# Side-chain substitutions in a nanobody against prefoldin subunit 2

Target, prefoldin subunit 2 from Bacillariophyta: MSTDGRPLDENAVLVKYKELTAECSNLVNKITELEQDRNEHKLVEETLKPLDPNRRAFRLVGGVLVERTVGEVLPSVASNRSNLDEVIKNLEARLETKQKETAAWKAKYNIKTAEEAEAMRKQQMMAQQQSN

Starting nanobody (both chains numbered sequentially): QVQLVETGGGSVQAGDSLTLSCAASERGGPLINMGWYRQVPGKEREPVAALNIRSGRTNYADSVEGRFTISRDNAKNTMYLRMSSLKPEDTAVYYCAAKYLGLLGIILDYWGQGTQVTVSS

A model of the two together, with the target as the first chain:
């Protein structure tokens, strides 16, 4: 912790950066999981939609076959898919906001990733060799 | 998409034997149950034989018990109905049916187009 009139706390800056990037990663992971769920619901919805509403559509619940109809099952599947769409859209908006916040923090404090630092080091080394 | 195709129907004399085959065009997911049904014109389709895939348990209609045998060749994805000691009363269109486990625990019945069996006295 610096006290000499220009407080610079490199640990606090880096800790917040790591928190921001972790939050982005967590959002990406959650969105990915929900998209898989949503895609499964969408496939079932598309399979059931053209079928006669009175056609039998059994549900496997706790190892027991429960007889239903397409007309009973389809609305539930469609509603769950719609809810997943809405949750995903909200998470994508949060991710975009968090990504902008992370980029702003990185730029404000000139934070470099290991890959960026390595690329800069290689570039400086190449420039030194060419000047002799 | 699963398609079931029956073959092996035809005309025979009372007392003869006949074997029906049901081939699935592709796998529709885990198979749960397969069976044979038959229908006489003007009457409802009735169950003849069923096979539970996991347990191997078979069930037969009283009218065919001891004369018909359902079996399956997993390698060929094909089900069979061996019909012996055929009677004129067995004359009907025979359909195969299968239940597959789909996504979200939803199960649909699939049916073949049917094959005619005619038994003359």

All structures and binding effects described here were computed, and none was measured.

## I106H

The binder with I106H was a weaker predicted hit than the incumbent, the best design so far, which at this point was the starting nanobody. The substitution put a polar imidazole ring in place of a hydrophobic side chain in the binder's CDR3 loop. Neither version had a reliable pose, so contacts could not explain the difference.

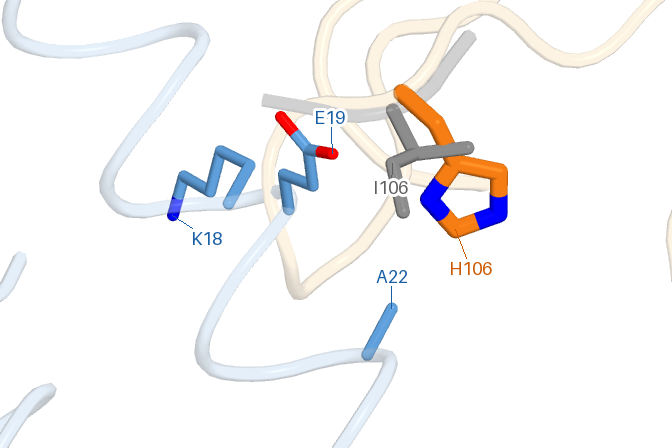
I106H near target K18, E19 and A22, with the old binder laid onto the new pose, the old side chain gray, the new one orange and target residues blue. Throughout, dashed lines are the polar contacts of just the one model drawn; the text goes by what most predictions agree on, which may be fewer bonds.

## I107D and D109N

With I107D and D109N, the binder was expected to bind less tightly. Together they moved a negative charge two places along CDR3 and removed a hydrophobic side chain. The placement on the target remained uncertain, and neither substitution could be blamed individually.

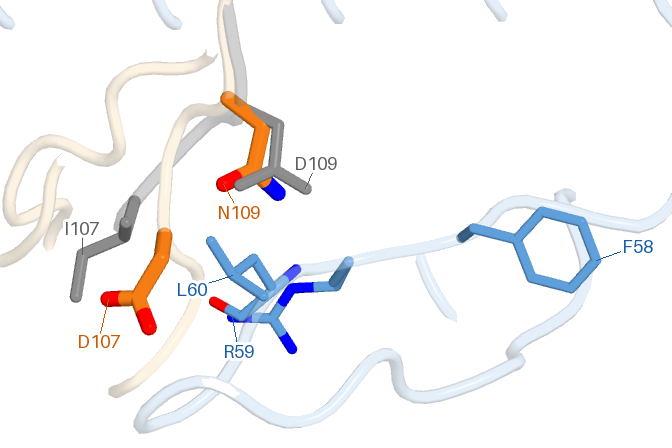
I107D and D109N near target F58, R59 and L60, with the old binder laid onto the new pose.

## L103F

Introduced into this binder, L103F was a predicted setback for binding. Phenylalanine kept this CDR3 position hydrophobic but made it bulkier and aromatic. With no trustworthy model of either complex, the cause stayed open.

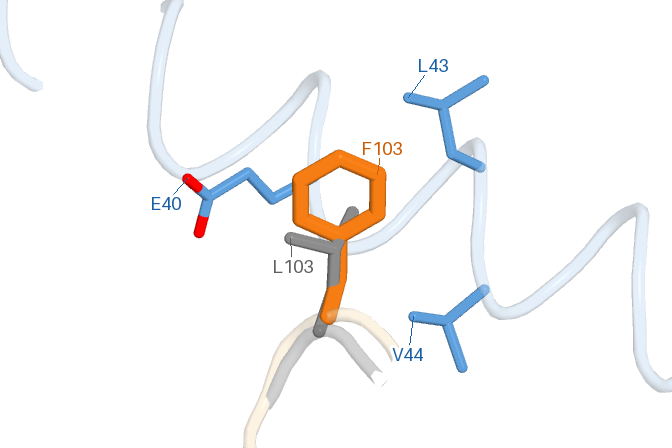
L103F with target E40, L43 and V44.

## I107L

Mutant I107L showed diminished target binding in the prediction. Leucine has the same mass as isoleucine but branches one carbon farther from the backbone, so the substitution mainly altered shape. It brought no dependable pose, and the starting nanobody remained the incumbent.

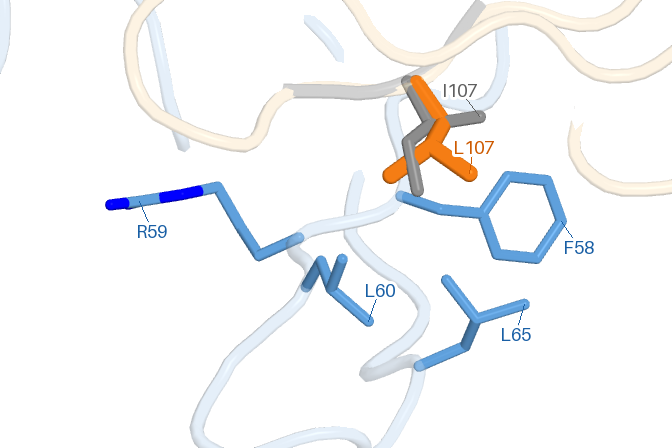
I107L with target F58, R59, L60 and L65.

## L101Y and I107Q

Relative to the incumbent, L101Y with I107Q weakened the modelled association with the target. Two aliphatic CDR3 side chains gave way to a phenol and an amide, both able to form hydrogen bonds. The pose was still unresolved, and their separate effects were unknown.

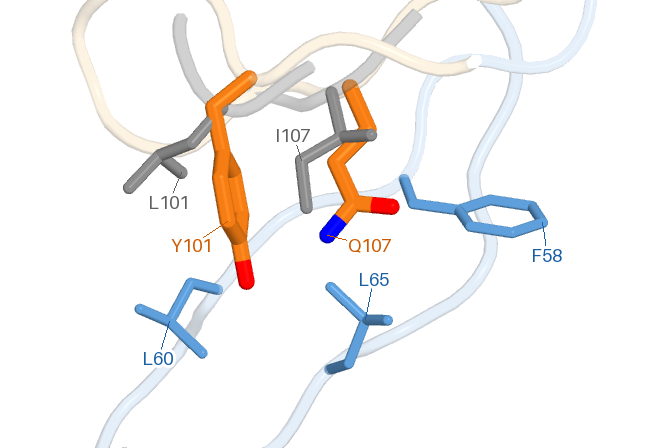
L101Y and I107Q with target F58, L60 and L65.

## L108I

With the incumbent as the baseline, L108I lowered predicted affinity. This CDR3 substitution kept the hydrophobic character while moving the branch closer to the backbone. Neither complex was modelled well enough to show why that mattered.

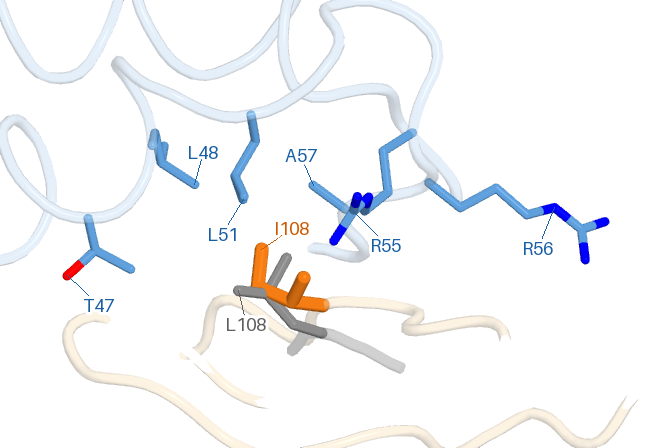
L108I with target T47, L48, L51, R55, R56 and A57.

## L104M

The binder carrying L104M was computed to be a weaker hit than the incumbent. Methionine offered CDR3 a longer, more flexible side chain than branched leucine, but the binder still lacked a credible position on the target, leaving no contacts to compare.

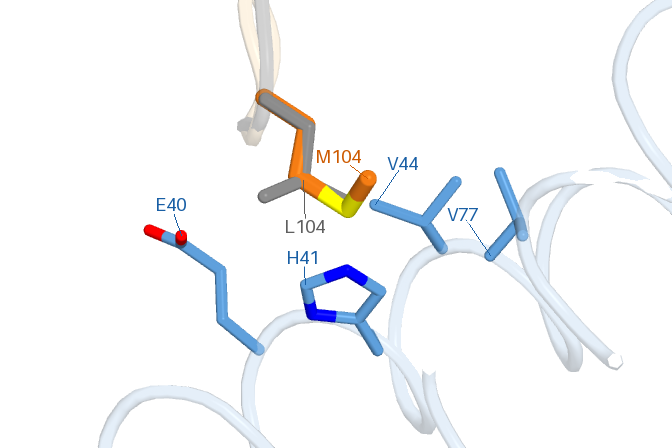
L104M with target E40, H41, V44 and V77.

## L108R

With L108R, the binder was expected to hold the target less tightly. A long, positively charged side chain replaced a hydrophobic one in CDR3. Both poses were too uncertain to interpret, and the starting sequence was kept.

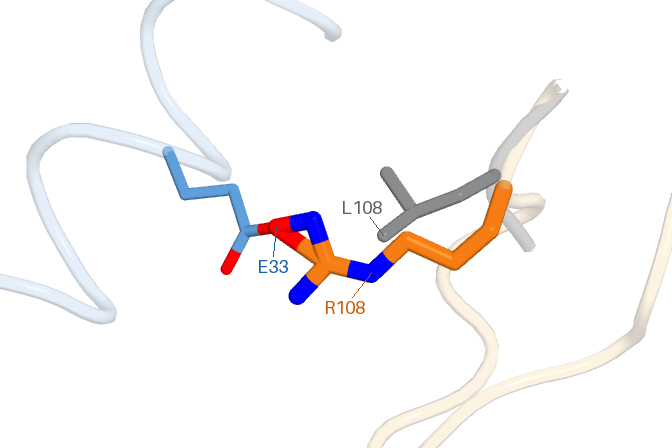
L108R near target E33, with the old binder laid onto the new pose.

## I107V

I107V was a large improvement for predicted binding, and this mutant became the incumbent. For the first time the binder had a credible pose. Its V107 formed a backbone-to-backbone hydrogen bond with target F58, in a strand, and its side chain rested against target F58 and L65.

Valine is isoleucine shortened by one carbon, and it retains the beta branch that favors an extended backbone. One inference is that pairing with the target strand left room for only a compact side chain. That would fit the poorer showing of isoleucine and leucine, and of the paired mutants containing aspartate or glutamine here, although none had a reliable pose for comparison.

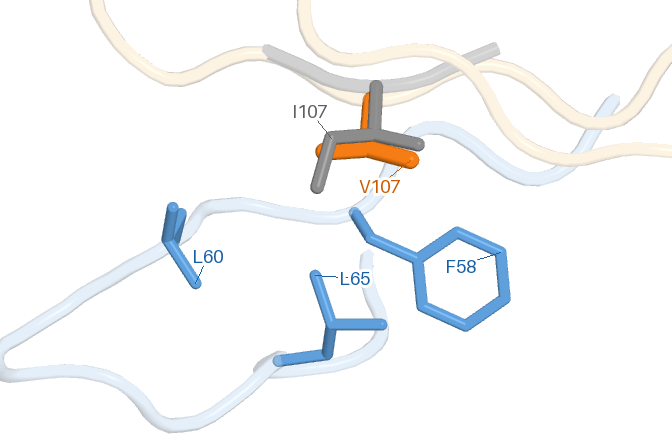
I107V with target F58, L60 and L65.

## L108T

Mutant L108T had sharply diminished binding in the model. In the incumbent, binder L108 lay against target L51 and A57, a nonpolar patch formed by a loop and a strand. With the shorter, more polar threonine, the binder no longer had a dependable pose. The patch probably needed leucine's reach and shape as well as its hydrophobicity, a reading consistent with the earlier isoleucine and arginine mutants.

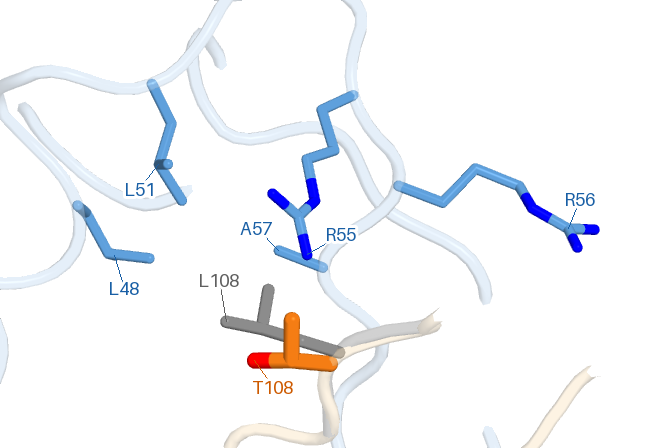
L108T with target L48, L51, R55, R56 and A57.

## K99M and L103G

Relative to the incumbent, K99M with L103G strengthened the predicted association, and both were carried forward. Binder K99 had packed against target F58 and L65 while holding its positive charge near target R56. Methionine kept that packing without the charge, plausibly relieving a repulsion.

Binder L103 had contacted target L43 and V44, whereas glycine only grazed the helix at target E40 and V44. Next door, binder L104 gained packing against target E40 and a backbone hydrogen bond to it, so glycine's flexibility may have let the loop settle differently. Neither substitution was tested alone, and the gain belonged to the pair.

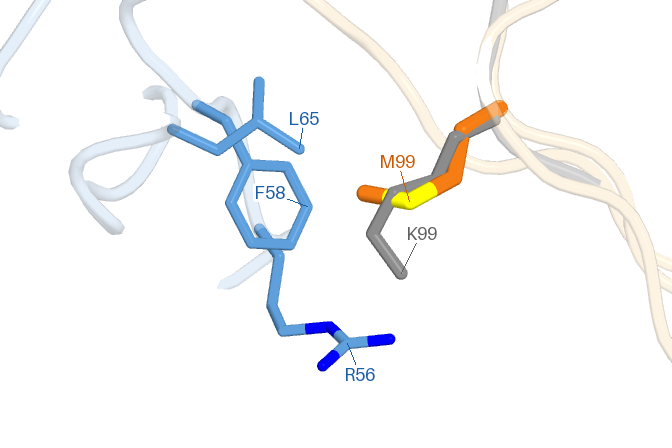
K99M with target R56, F58 and L65.

## D109S

Against the incumbent's baseline, D109S greatly lowered computed affinity. Binder D109 had made a salt bridge with target R56, packed against target F58 and formed a backbone hydrogen bond to target R55. Serine retained only the hydrogen bond. Small and neutral, it could not supply the countercharge to the arginine, which, with the lost packing, probably accounted for the drop. The earlier paired mutant with asparagine also lacked this charge, but did not isolate its effect.

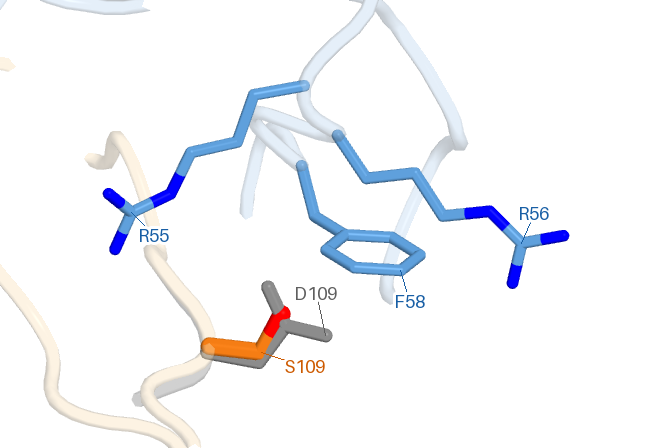
D109S with target R55, R56 and F58.

## L101R and G103S

The binder with L101R and G103S was predicted to be a hit comparable to the incumbent, which stayed in place. Binder R101 packed against target L60 as leucine had, presumably through its aliphatic stem, and binder S103 made fuller contact with target E40 than glycine had.

Elsewhere, binder L104 lost its backbone hydrogen bond to target E40 and its contact with target V77, while binder V107 stopped packing against target F58. Gains and losses may have roughly cancelled.

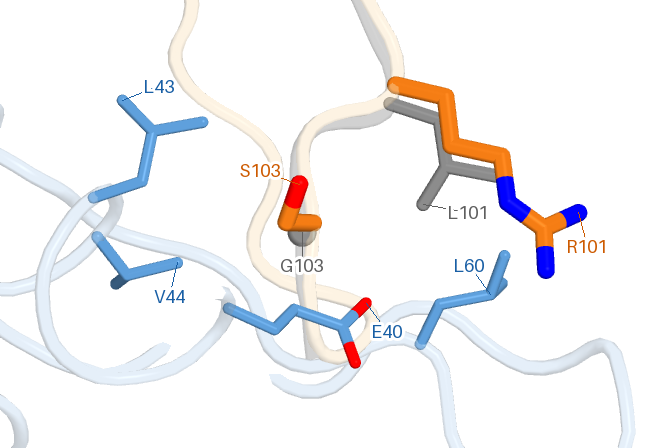
L101R and G103S with target E40, L43, V44 and L60.

## L108R in the I107V, K99M and L103G background

With L108R, this binder was expected to bind far less tightly. The incumbent's L108 sat among target L48, L51 and A57, and the arginine mutant had no convincing pose. Placing a charge among these nonpolar side chains would be costly, and nearby target R55 and R56 offered only more positive charge. Like the other substitutions at this position, it suggested a site suited to leucine.

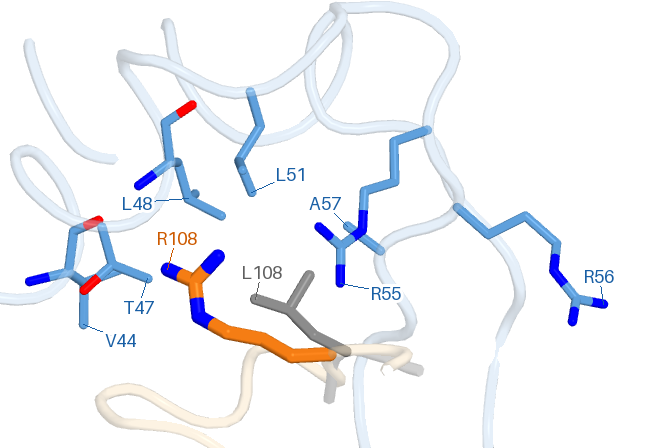
L108R laid onto the earlier design's pose, with target V44, T47, L48, L51, R55, R56 and A57.

## G102I

Introduced into the incumbent, G102I improved predicted binding and was carried forward. Binder G102 had made no consistent contact with the target, whereas isoleucine reached T47 and L48 on the target helix. The likely benefit was burial of additional nonpolar surface, including part of a target leucine that binder L108 already touched.

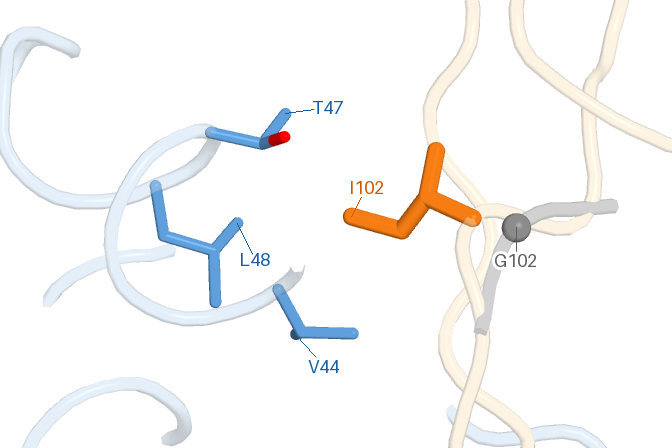
G102I with target V44, T47 and L48.

## I32V

Mutant I32V left modelled binding about the same and was not adopted. In CDR1, binder I32 had no persistent target contact, and valine only brushed target L65. Binder Y110 also lost its packing against target R55. These small shifts suggested that position 32 was peripheral to the interface.

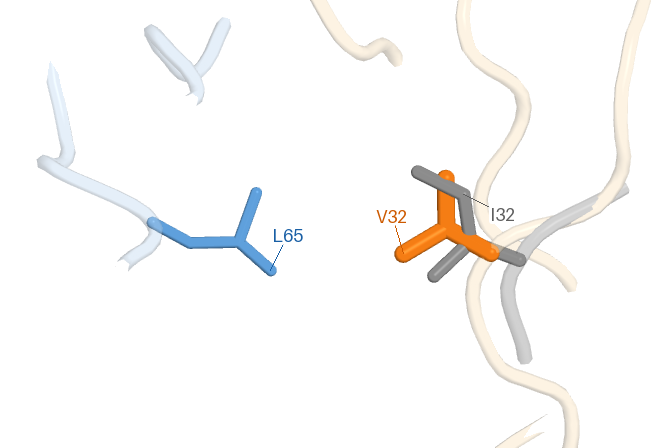
I32V with target L65.

## The resulting design

The best design overall combined K99M, G102I, L103G and I107V. Its predicted binding was far better than that of the starting nanobody, and its interface was modelled with moderate confidence.

Final sequence: QVQLVETGGGSVQAGDSLTLSCAASERGGPLINMGWYRQVPGKEREPVAALNIRSGRTNYADSVEGRFTISRDNAKNTMYLRMSSLKPEDTAVYYCAAMYLIGLGIVLDYWGQGTQVTVSS

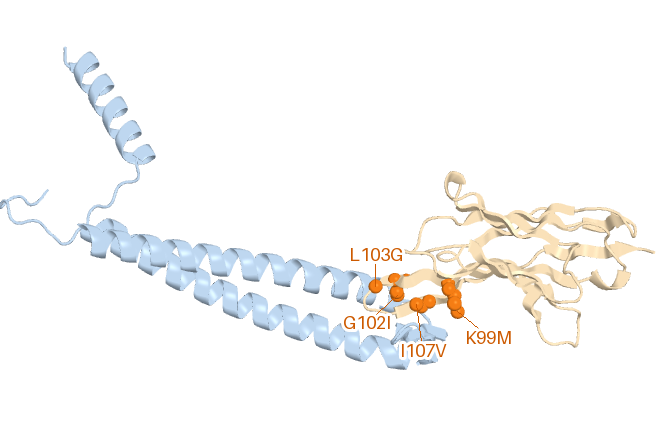
The whole final complex, with the target pale blue, the binder pale orange and side chains that differ from the start as orange spheres.

## What the target wants from a binder

The predictions favored a largely hydrophobic CDR3 paired with a target strand. Binder G105 and V107 made backbone hydrogen bonds with target L60 and F58, respectively. Compact, beta-branched valine was preferred at binder position 107, and uncharged methionine at 99 shared its packing against target F58 and L65, although methionine's benefit was seen only alongside L103G.

On the helical side, the models favored nonpolar side chains: binder I102 against target T47 and L48, binder L104 against target E40, H41, V44 and V77, and binder I106 against target V73. Binder position 103 needed little bulk, with glycine retained and serine tolerated in a paired mutant.

Two further binder residues were especially sensitive. The predictions favored leucine at 108, against target L48, L51 and A57, and negatively charged aspartate at 109, opposite target R56. Beside them, binder Y110 packed against target R55.

The computed results argued against polar or charged side chains at binder position 108, loss of the acid at 109, anything larger than valine at 107 and, more tentatively, a positive charge at 99 near target R56.